# Mutating a minibinder against a Segatella copri helix-turn-helix protein

An arginine on one of the target's helices stood out at this site, with three glutamates of the starting binder gathered around it. The target was a helix-turn-helix domain-containing protein from Segatella copri, and the binder was a 66-residue minibinder.

Target sequence, possibly one domain of the full protein: MECVEDNACLELQDEELDDKKETLQSLRSERRQKIVREKLDEWCAAKGYRDTSLNMITLSRSLNISRYELSRYLSSCLNTTFRPWLAEVRFEAAKKMMLDNPDFGNDIISAECGFSSRTHLYRMFKEKEGCSPTAWREKNC

Starting binder: QVSLSREEYEELAAKYGAEVVEEAIRQVPPNLSPSDQLNLIRNNAEEIAEQRRRALDRAADEEEGQ

Co-folded model of the target and the binder:
């Protein structure tokens, strides 16, 4: 009879500890995700995407995070991988630069946005918009 | 040891070719979770493909410059 209270108390303490551990782990994960997001935002604002030699190892080193944490962030938070993510960043930068600088040629856009070549820039615009960079500029600028 | 399903392997091989996927698998460190393994294999395959694409672009540019 008296043992029932002890068992119920232990079960309640175990449930409260498990809930608290889950909450702390969730908060820790959200804190790490915010840190990585802020580092990537700062890196983008500094135009880090211009580096044509960029890869996941060099980016993770410049952000002072492991490549595993970087890959997990891209997968879990952005549902993507490194190369498609970087391509999207560069593509959006190219569109913005074209709008802001109507007189820039495709060679300048490609170099300033970190594309490996004009062929790479053309392929990205055809894939994303179904037209060349020049045609896109004519429609949107 | 790498834990990649047959379906995951076939999807990657259709996209990158078997040779690239096998090299991407060889680059994965041991003792990672299955999700970390898959993430790294995908990123490694993409990187190998990117470097091969750049090498082809550079060779084509050198031929035109001659």
């Amino acid at each position: 009879m008296e043992c029932v209270e002890d068992n119920a108390c232990l079960e309640l303490q175990d449930e409260e500890l498990d809930d608290k551990k889950e909450t702390l782990q969730s908060l820790r994960s959200e804190r790490r995700q915010k840190i990585v997001r802020e580092k990537l935002d700062e890196w983008c604002a500094a135009k880090g995407y211009r580096d044509t030699s960029l890869n996941m190892i060099t980016l993770s080193r410049s952000l002072n995070i492991s490549r595993y944490e970087l890959s997990r962030y891209l997968s879990s938070c952005l549902n993507t991988t490194f190369r498609p993510w970087l391509a999207e960043v560069r593509f959006e930068a190219a569109k913005k630069m074209m709008l802001d600088n109507p007189d820039f040629g495709n060679d300048i856009i490609s170099a300033e946005c970190g594309f490996s070549s004009r062929t790479h820039l053309y392929r990205m615009f055809k894939e994303k918009e179904g037209c060349s960079p020049t045609a896109w500029r004519e429609k949107n600028c | 040891q790498v834990s990649l399903s047959r379906e995951e392997y076939e999807e990657l091989a259709a996209k990158y070719g078997a040779e690239v996927v096998e090299e991407a698998i060889r680059q994965v460190p041991p003792n990672l979770s299955p999700s970390d393994q898959l993430n790294l294999i995908r990123n490694n395959a993409e990187e190998i493909a990117e470097q091969r694409r750049r090498a082809l672009d550079r060779a084509a540019d050198e031929e035109e410059g001659q």

All structures and binding changes described here came from computational prediction, and none was measured.

The binder met the target mainly through its third helix. At one end, its Leu40 and loop residue Leu32 rested against target Tyr68, and its Asp36 paired with target Arg72. Further along, binder Glu46, Glu47 and Glu50 surrounded that central arginine, Arg83. Each mutant was made from and compared with the current lead, initially the starting binder. Mutations always refer to binder positions.

## 1. D36N/N43F/E47Q/R54G

With D36N/N43F/E47Q/R54G, predicted affinity fell sharply. Binder Asp36 and Glu47 had formed salt bridges with target Arg72 and Arg83, which neutral amides cannot do. Binder Asn43 had hydrogen-bonded to the backbone of target Phe82, a role a phenyl ring cannot fill. The mutant could not be placed reliably on the target, and no one mutation could be blamed.

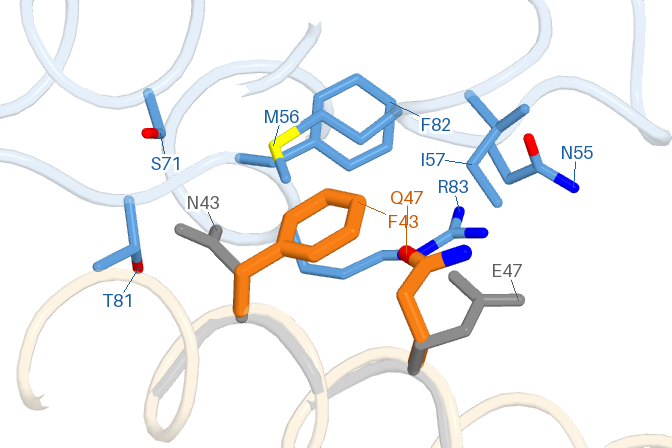
N43F and E47Q overlaid on the lead's pose near target Met56, Phe82 and Arg83, with old side chains gray, new ones orange and target residues blue. Each close-up shows one of several predicted models, with close polar atoms joined by dashes; the discussion ignores those that don't recur across predictions.

## 2. E47D

E47D lowered predicted affinity. Both glutamate and aspartate formed a salt bridge with target Arg83, so the contacts did not explain the loss. The longer glutamate may have reached the arginine with better geometry.

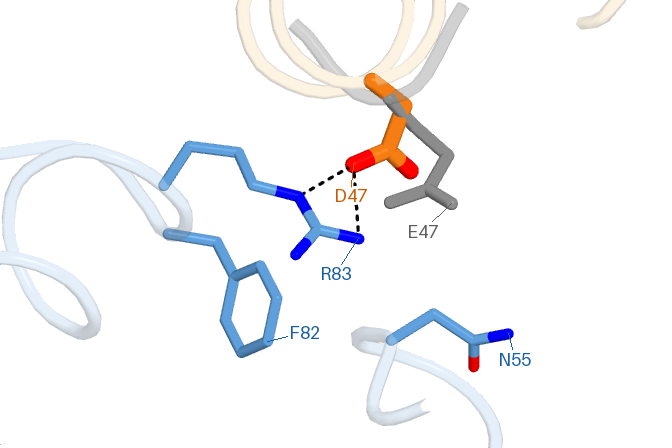
E47D beside target Asn55, Phe82 and Arg83.

## 3. L40V/R42F/N43D/E46D

L40V/R42F/N43D/E46D was expected to hurt binding badly. In the current lead, Leu40 lay against target Tyr68 and Arg42 against target Thr81, while Asn43 and Glu46 hydrogen-bonded to the target stretch from Thr81 to Arg83. Shortening two side chains and removing the asparagine's hydrogen-bond donor could each have mattered, but there was no dependable complex to inspect.

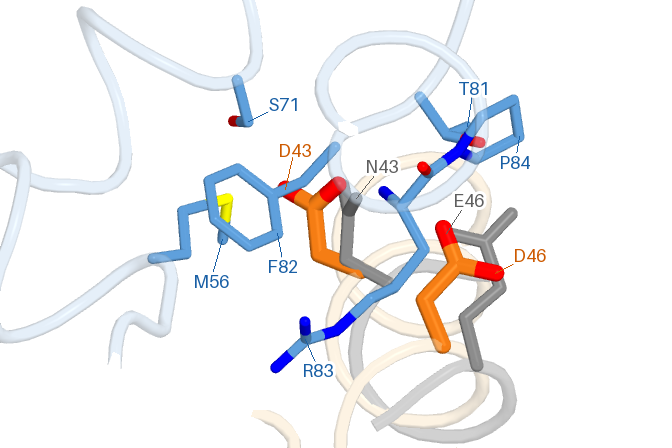
E46D and N43D superimposed on the lead's pose, with target Met56, Thr81, Phe82 and Arg83.

## 4. E50R

E50R caused a steep fall in predicted affinity. Binder Glu50 had rested against target Arg83, and the mutant's binding arrangement was uncertain. Placing a positive charge beside that arginine plausibly turned attraction into repulsion.

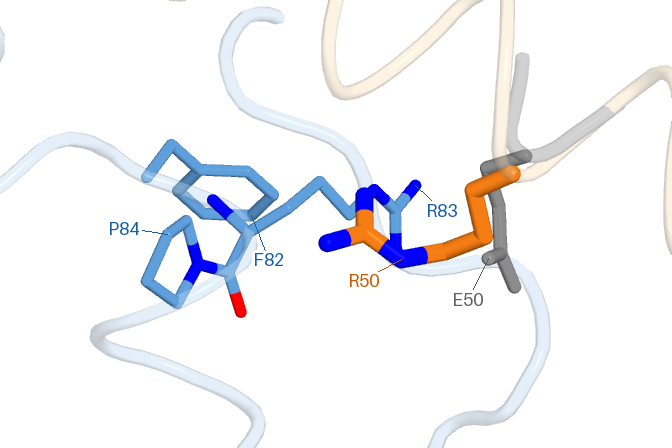
E50R laid over the lead's pose near target Phe82, Arg83 and Pro84.

## 5. L32W/N39P/Q51M/R54L

For L32W/N39P/Q51M/R54L, predicted affinity dropped far below that of the current lead. Binder Leu32 had contacted target Tyr68, and binder Arg54 had hydrogen-bonded to the backbone of target Thr52. The binder's Asn39 had only grazed the target, and its Gln51 had no lasting contact. No trustworthy complex emerged. Proline lacks a backbone NH and may have disrupted the third helix, although its effect was not isolated.

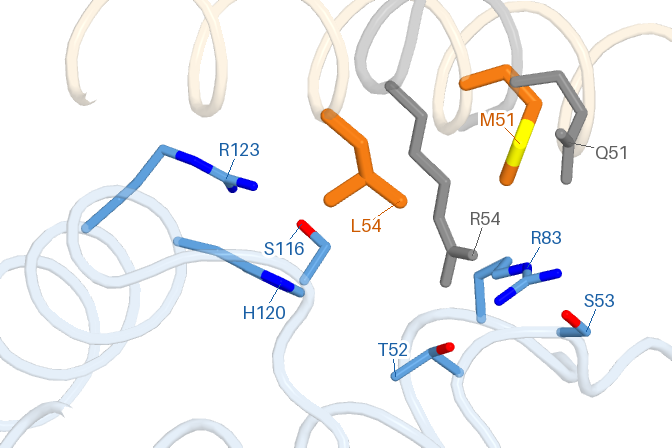
R54L and Q51M with target Thr52, Arg83 and Ser116.

## 6. E50S

E50S was also expected to hurt binding severely. Serine is neutral and probably too short to reproduce the glutamate's contact with target Arg83, and the mutant's placement was unresolved. This suggested that repulsion was not the whole explanation for E50R, since simply losing the acidic side chain was costly.

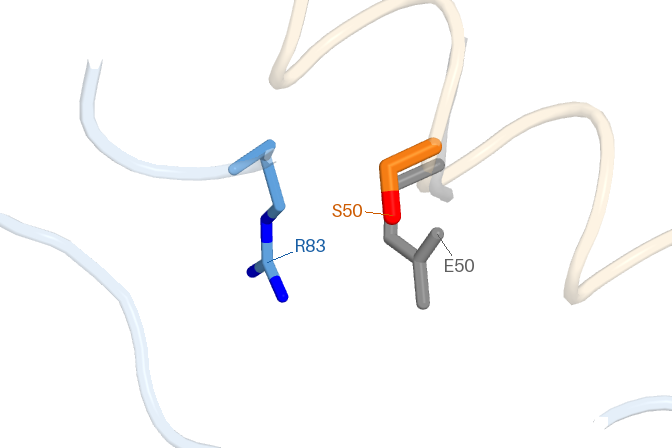
E50S and target Arg83.

## 7. E46L

After E46L, predicted affinity fell steeply. Binder Glu46 had fitted against target Thr81, Arg83 and Pro84, hydrogen-bonding to Thr81 and the Arg83 backbone. The mutant had no reliable bound structure. Leucine probably put branched, nonpolar bulk against polar groups that it could not satisfy.

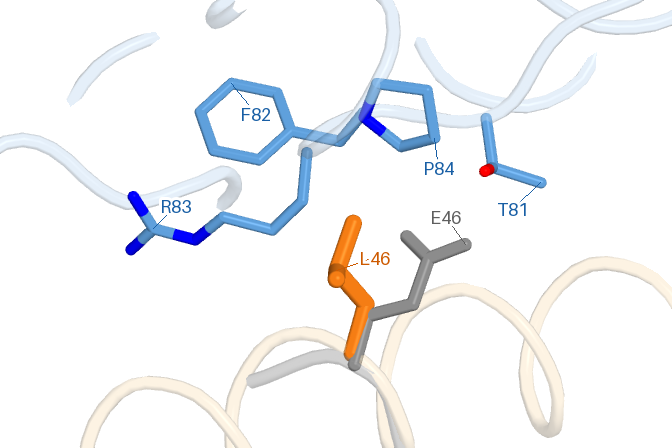
E46L overlaid on the lead's pose beside target Thr81, Arg83 and Pro84.

## 8. D36R

D36R greatly reduced predicted affinity. The aspartate's salt bridge with target Arg72 gave way to two positive charges close together, and binder Arg42 lost its contact with target Thr81. The charge reversal was the likely cause, and it appeared to disturb the fit further along the helix.

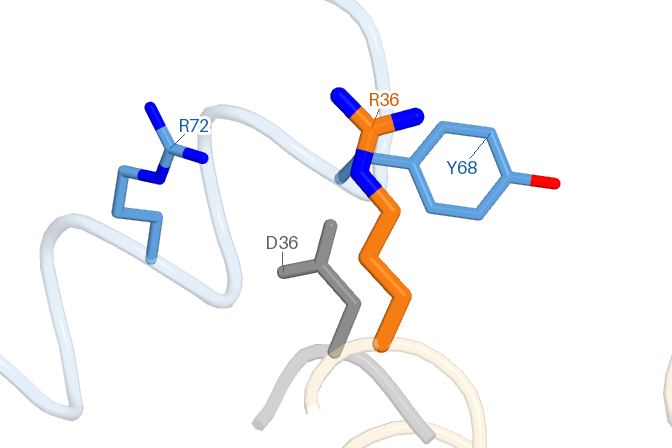
D36R near target Tyr68 and Arg72.

## 9. L32M/E47D/I48Y/R53Q

L32M/E47D/I48Y/R53Q was expected to hurt binding. Binder Met32 kept the contact with target Tyr68, Asp47 kept the salt bridge to target Arg83, and position 48 still made no consistent contact. Binder Gln53 lay against target Arg123, relieving a pairing of like charges. Binder Asn43 also gained a hydrogen bond to target Ser71, and binder Asp57 reached target His120. These contacts did not account for the decline, though E47D had been unfavorable alone and may have contributed.

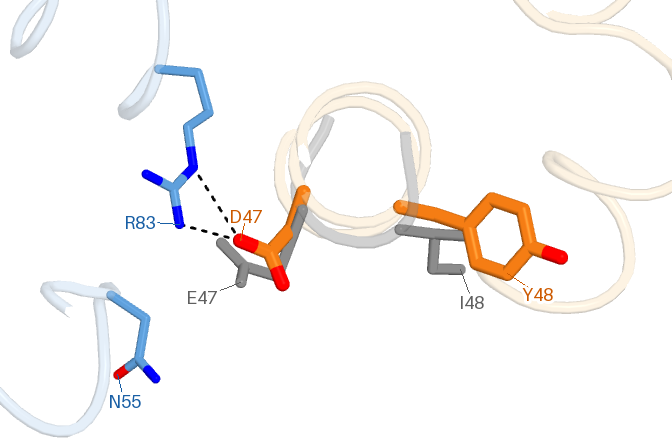
E47D and I48Y with target Asn55 and Arg83.

## 10. E46N

E46N sent predicted affinity sharply down. Asparagine can form hydrogen bonds, but it is shorter than glutamate and uncharged, so it may have failed to reproduce the links to target Thr81 and Arg83. No convincing complex was obtained. Polarity alone seemed insufficient here.

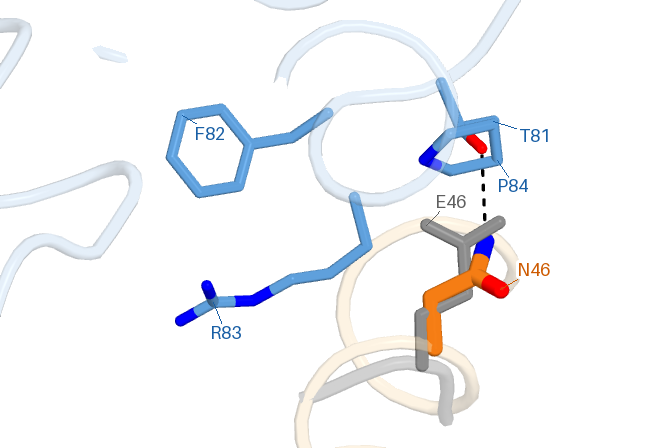
E46N with target Thr81, Phe82, Arg83 and Pro84.

## 11. L32F/D36E/L40H/E50M

L32F/D36E/L40H/E50M brought a large loss of predicted affinity. It replaced both leucines that had touched target Tyr68, lengthened the acid facing target Arg72 and removed an acid beside target Arg83. The last change echoed the earlier losses at position 50, but with four mutations and an uncertain binding mode, the cause stayed open.

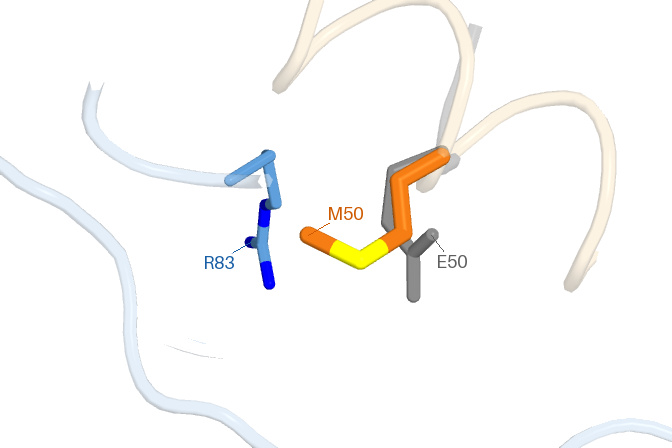
E50M superimposed on the lead's pose next to target Arg83.

## 12. E46H

E46H was expected to hurt binding greatly. The mutant had no well-defined position on the target. Histidine's rigid, mostly neutral ring was probably a poor substitute for a flexible carboxylate beside target Thr81 and the Arg83 backbone.

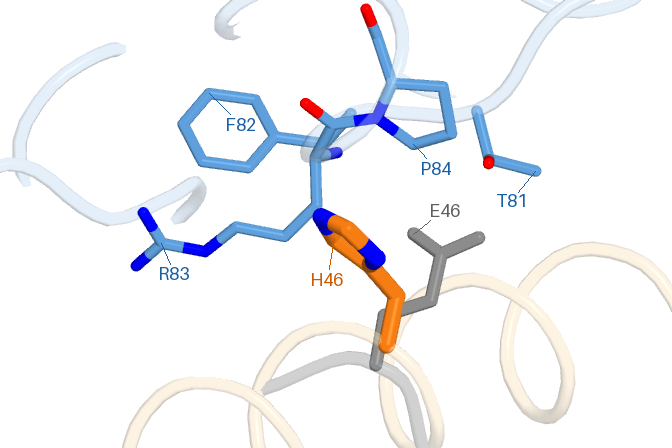
E46H laid over the lead's pose near target Thr81, Arg83 and Pro84.

## 13. L32E/D36E/N43H/E46R

With L32E/D36E/N43H/E46R, predicted affinity again fell a long way. A charge replaced the leucine beside target Tyr68, the partner of target Arg72 grew longer, and the side chains bonded to the backbone of target Phe82 and Arg83 became bulkier. Arginine at position 46 might also have repelled target Arg83, but the modelled complex was too uncertain to tell.

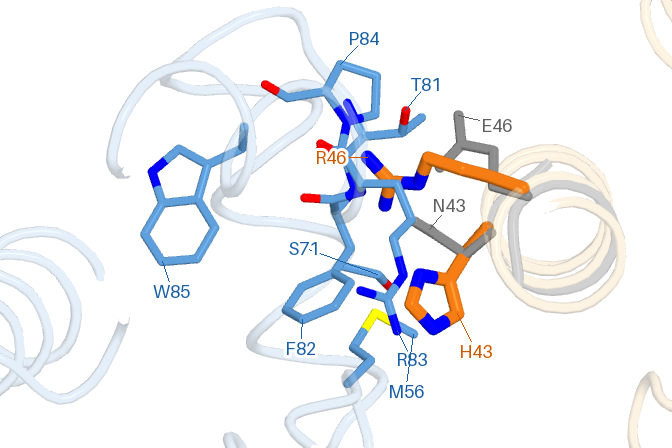
E46R and N43H overlaid on the lead's pose, with target Met56, Thr81, Phe82 and Arg83.

## 14. D36Y

D36Y cut predicted affinity heavily. Tyrosine can stack against arginine, but it cannot replace the salt bridge to target Arg72, and no credible bound arrangement appeared. Together with D36R, this pointed to a preference for negative charge at position 36.

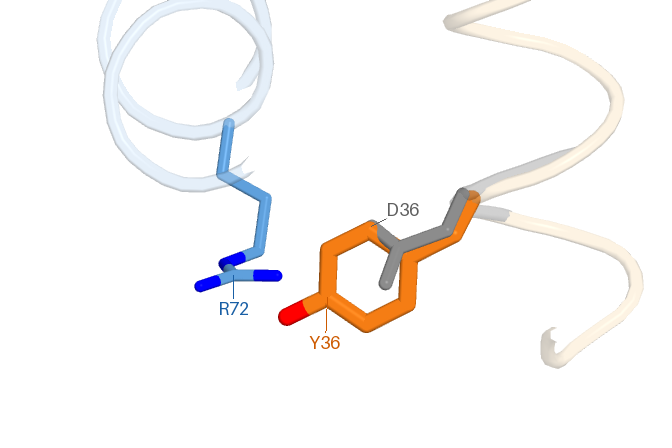
D36Y superimposed on the lead's pose beside target Arg72.

## 15. E50D

E50D left predicted affinity essentially unchanged. Aspartate stayed against target Arg83 and added a salt bridge to it. Elsewhere, binder Asn43 and Asp57 gained contacts with target Thr81 and His120, respectively, while binder Glu46 lost its hydrogen bond to Thr81. Gains and losses may have balanced. Position 50 appeared to accept either acid, and the starting binder remained the current lead.

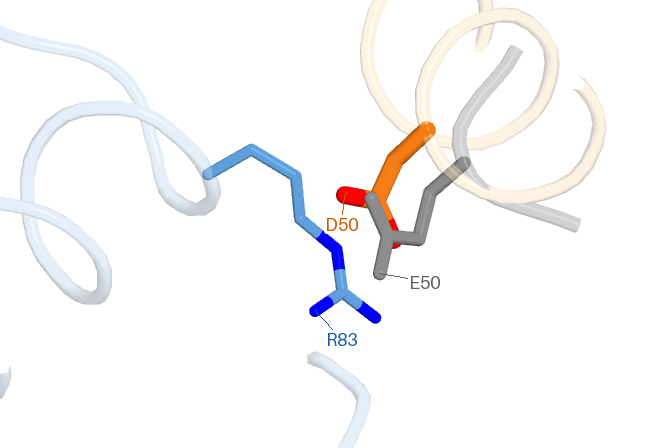
E50D next to target Arg83.

## 16. L40M

With L40M, predicted affinity rose. Leucine had contacted only target Tyr68, whereas methionine also reached target Met56 and Arg67. Its longer, unbranched side chain probably fitted better across the surface formed by the aromatic ring, the target methionine and the arginine's aliphatic stem. This mutant became the current lead.

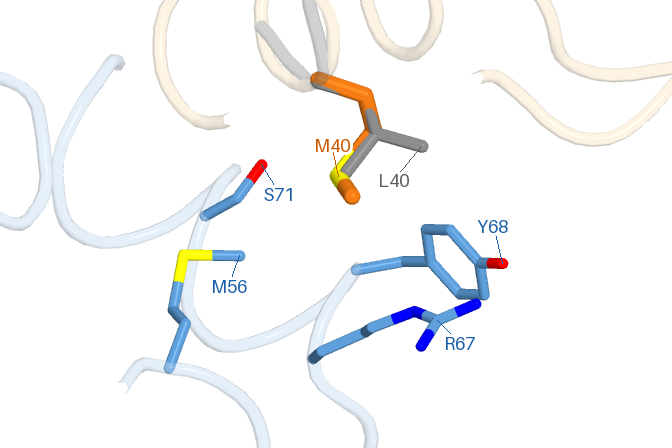
L40M among target Met56, Arg67, Tyr68 and Ser71.

## 17. P29S/P34I/E46G/R54E

P29S/P34I/E46G/R54E, added on top of L40M, was expected to help binding. Binder Arg54 had sat close to target Arg83 and Arg90. Glu54 removed that crowding of positive charges and kept the contact with target Ser116, although the hydrogen bond to the backbone of target Thr52 was lost. Neither Ser29 nor Ile34 of the binder made a persistent contact.

Binder Gly46 gave up the glutamate's hydrogen bond to target Thr81 and only brushed target Arg83. Given the earlier losses at this position, having no side chain may have been less disruptive than having an ill-fitting one, or the other mutations may have covered the cost. Charge relief at position 54 was a plausible source of the gain, but none of the four was tested alone. All were carried into the current lead.

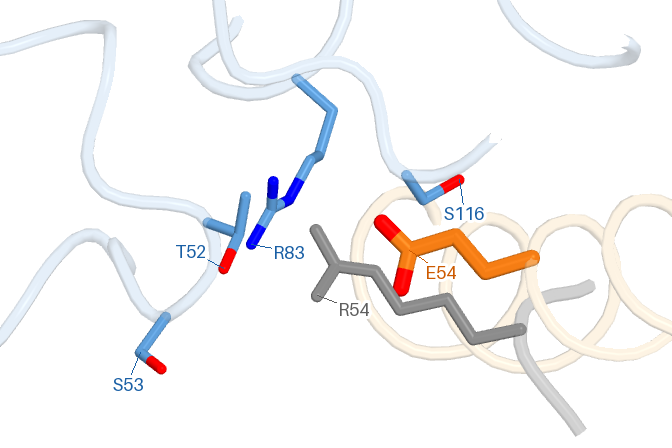
R54E with target Thr52, Ser53, Arg83 and Ser116.

## 18. G46V

G46V made predicted affinity fall sharply. Valine touched target Pro84, and binder Glu47, Glu50 and Glu54 gained interactions with target Arg83, Arg123 and His120, respectively, so the contacts offered no clear explanation. A β-branched side chain is unfavorable in a helix and may also have shifted the binder on the target. The current lead kept Gly46.

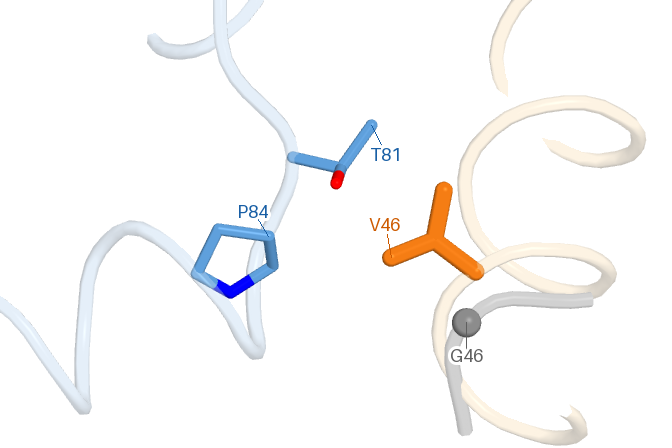
G46V beside target Thr81 and Pro84.

## The resulting design and what the predictions favored

The best design overall was mutant 17, which carried P29S/P34I/L40M/E46G/R54E. It had higher predicted affinity than the starting binder and a confidently modelled interface.

Final binder: QVSLSREEYEELAAKYGAEVVEEAIRQVSPNLSISDQLNMIRNNAGEIAEQRREALDRAADEEEGQ

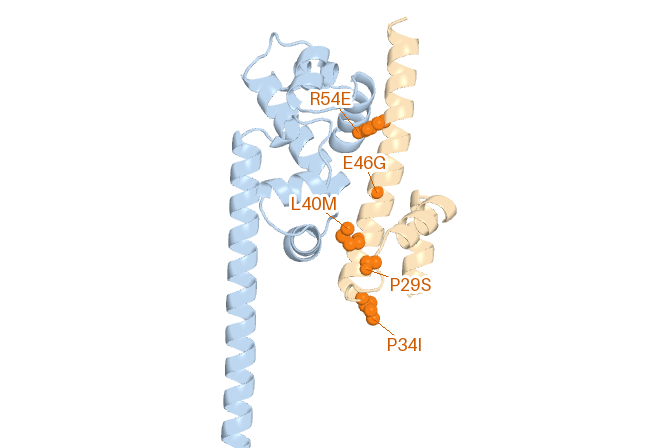
The whole final complex, with the target pale blue, the binder pale orange and side chains that differ from the start as orange spheres.

The predictions favored a helix that presented acids to this arginine-rich site: aspartate at binder position 36 for target Arg72, and glutamate at 47 with either acid at 50 for target Arg83. Glutamate at 54 fitted the same pattern, though it was only tested in combination. In the final model, binder Asp57 also formed a salt bridge with target Arg123, and binder Asp61 hydrogen-bonded to target Arg118 and Thr119. Neither aspartate was mutated.

Target Tyr68 was best served by nonpolar side chains, with leucine at binder position 32 and methionine at 40, although the methionine's extra contacts did not persist in the final model. Binder Asn39 and Asn43 supplied hydrogen bonds to target Ser75 and the Phe82 backbone. Position 46 accommodated glutamate, or glycine alongside its accompanying mutations.

The predictions argued against basic or neutral replacements at 36 and 50, a shorter acid at 47, and leucine, asparagine, histidine or valine at 46.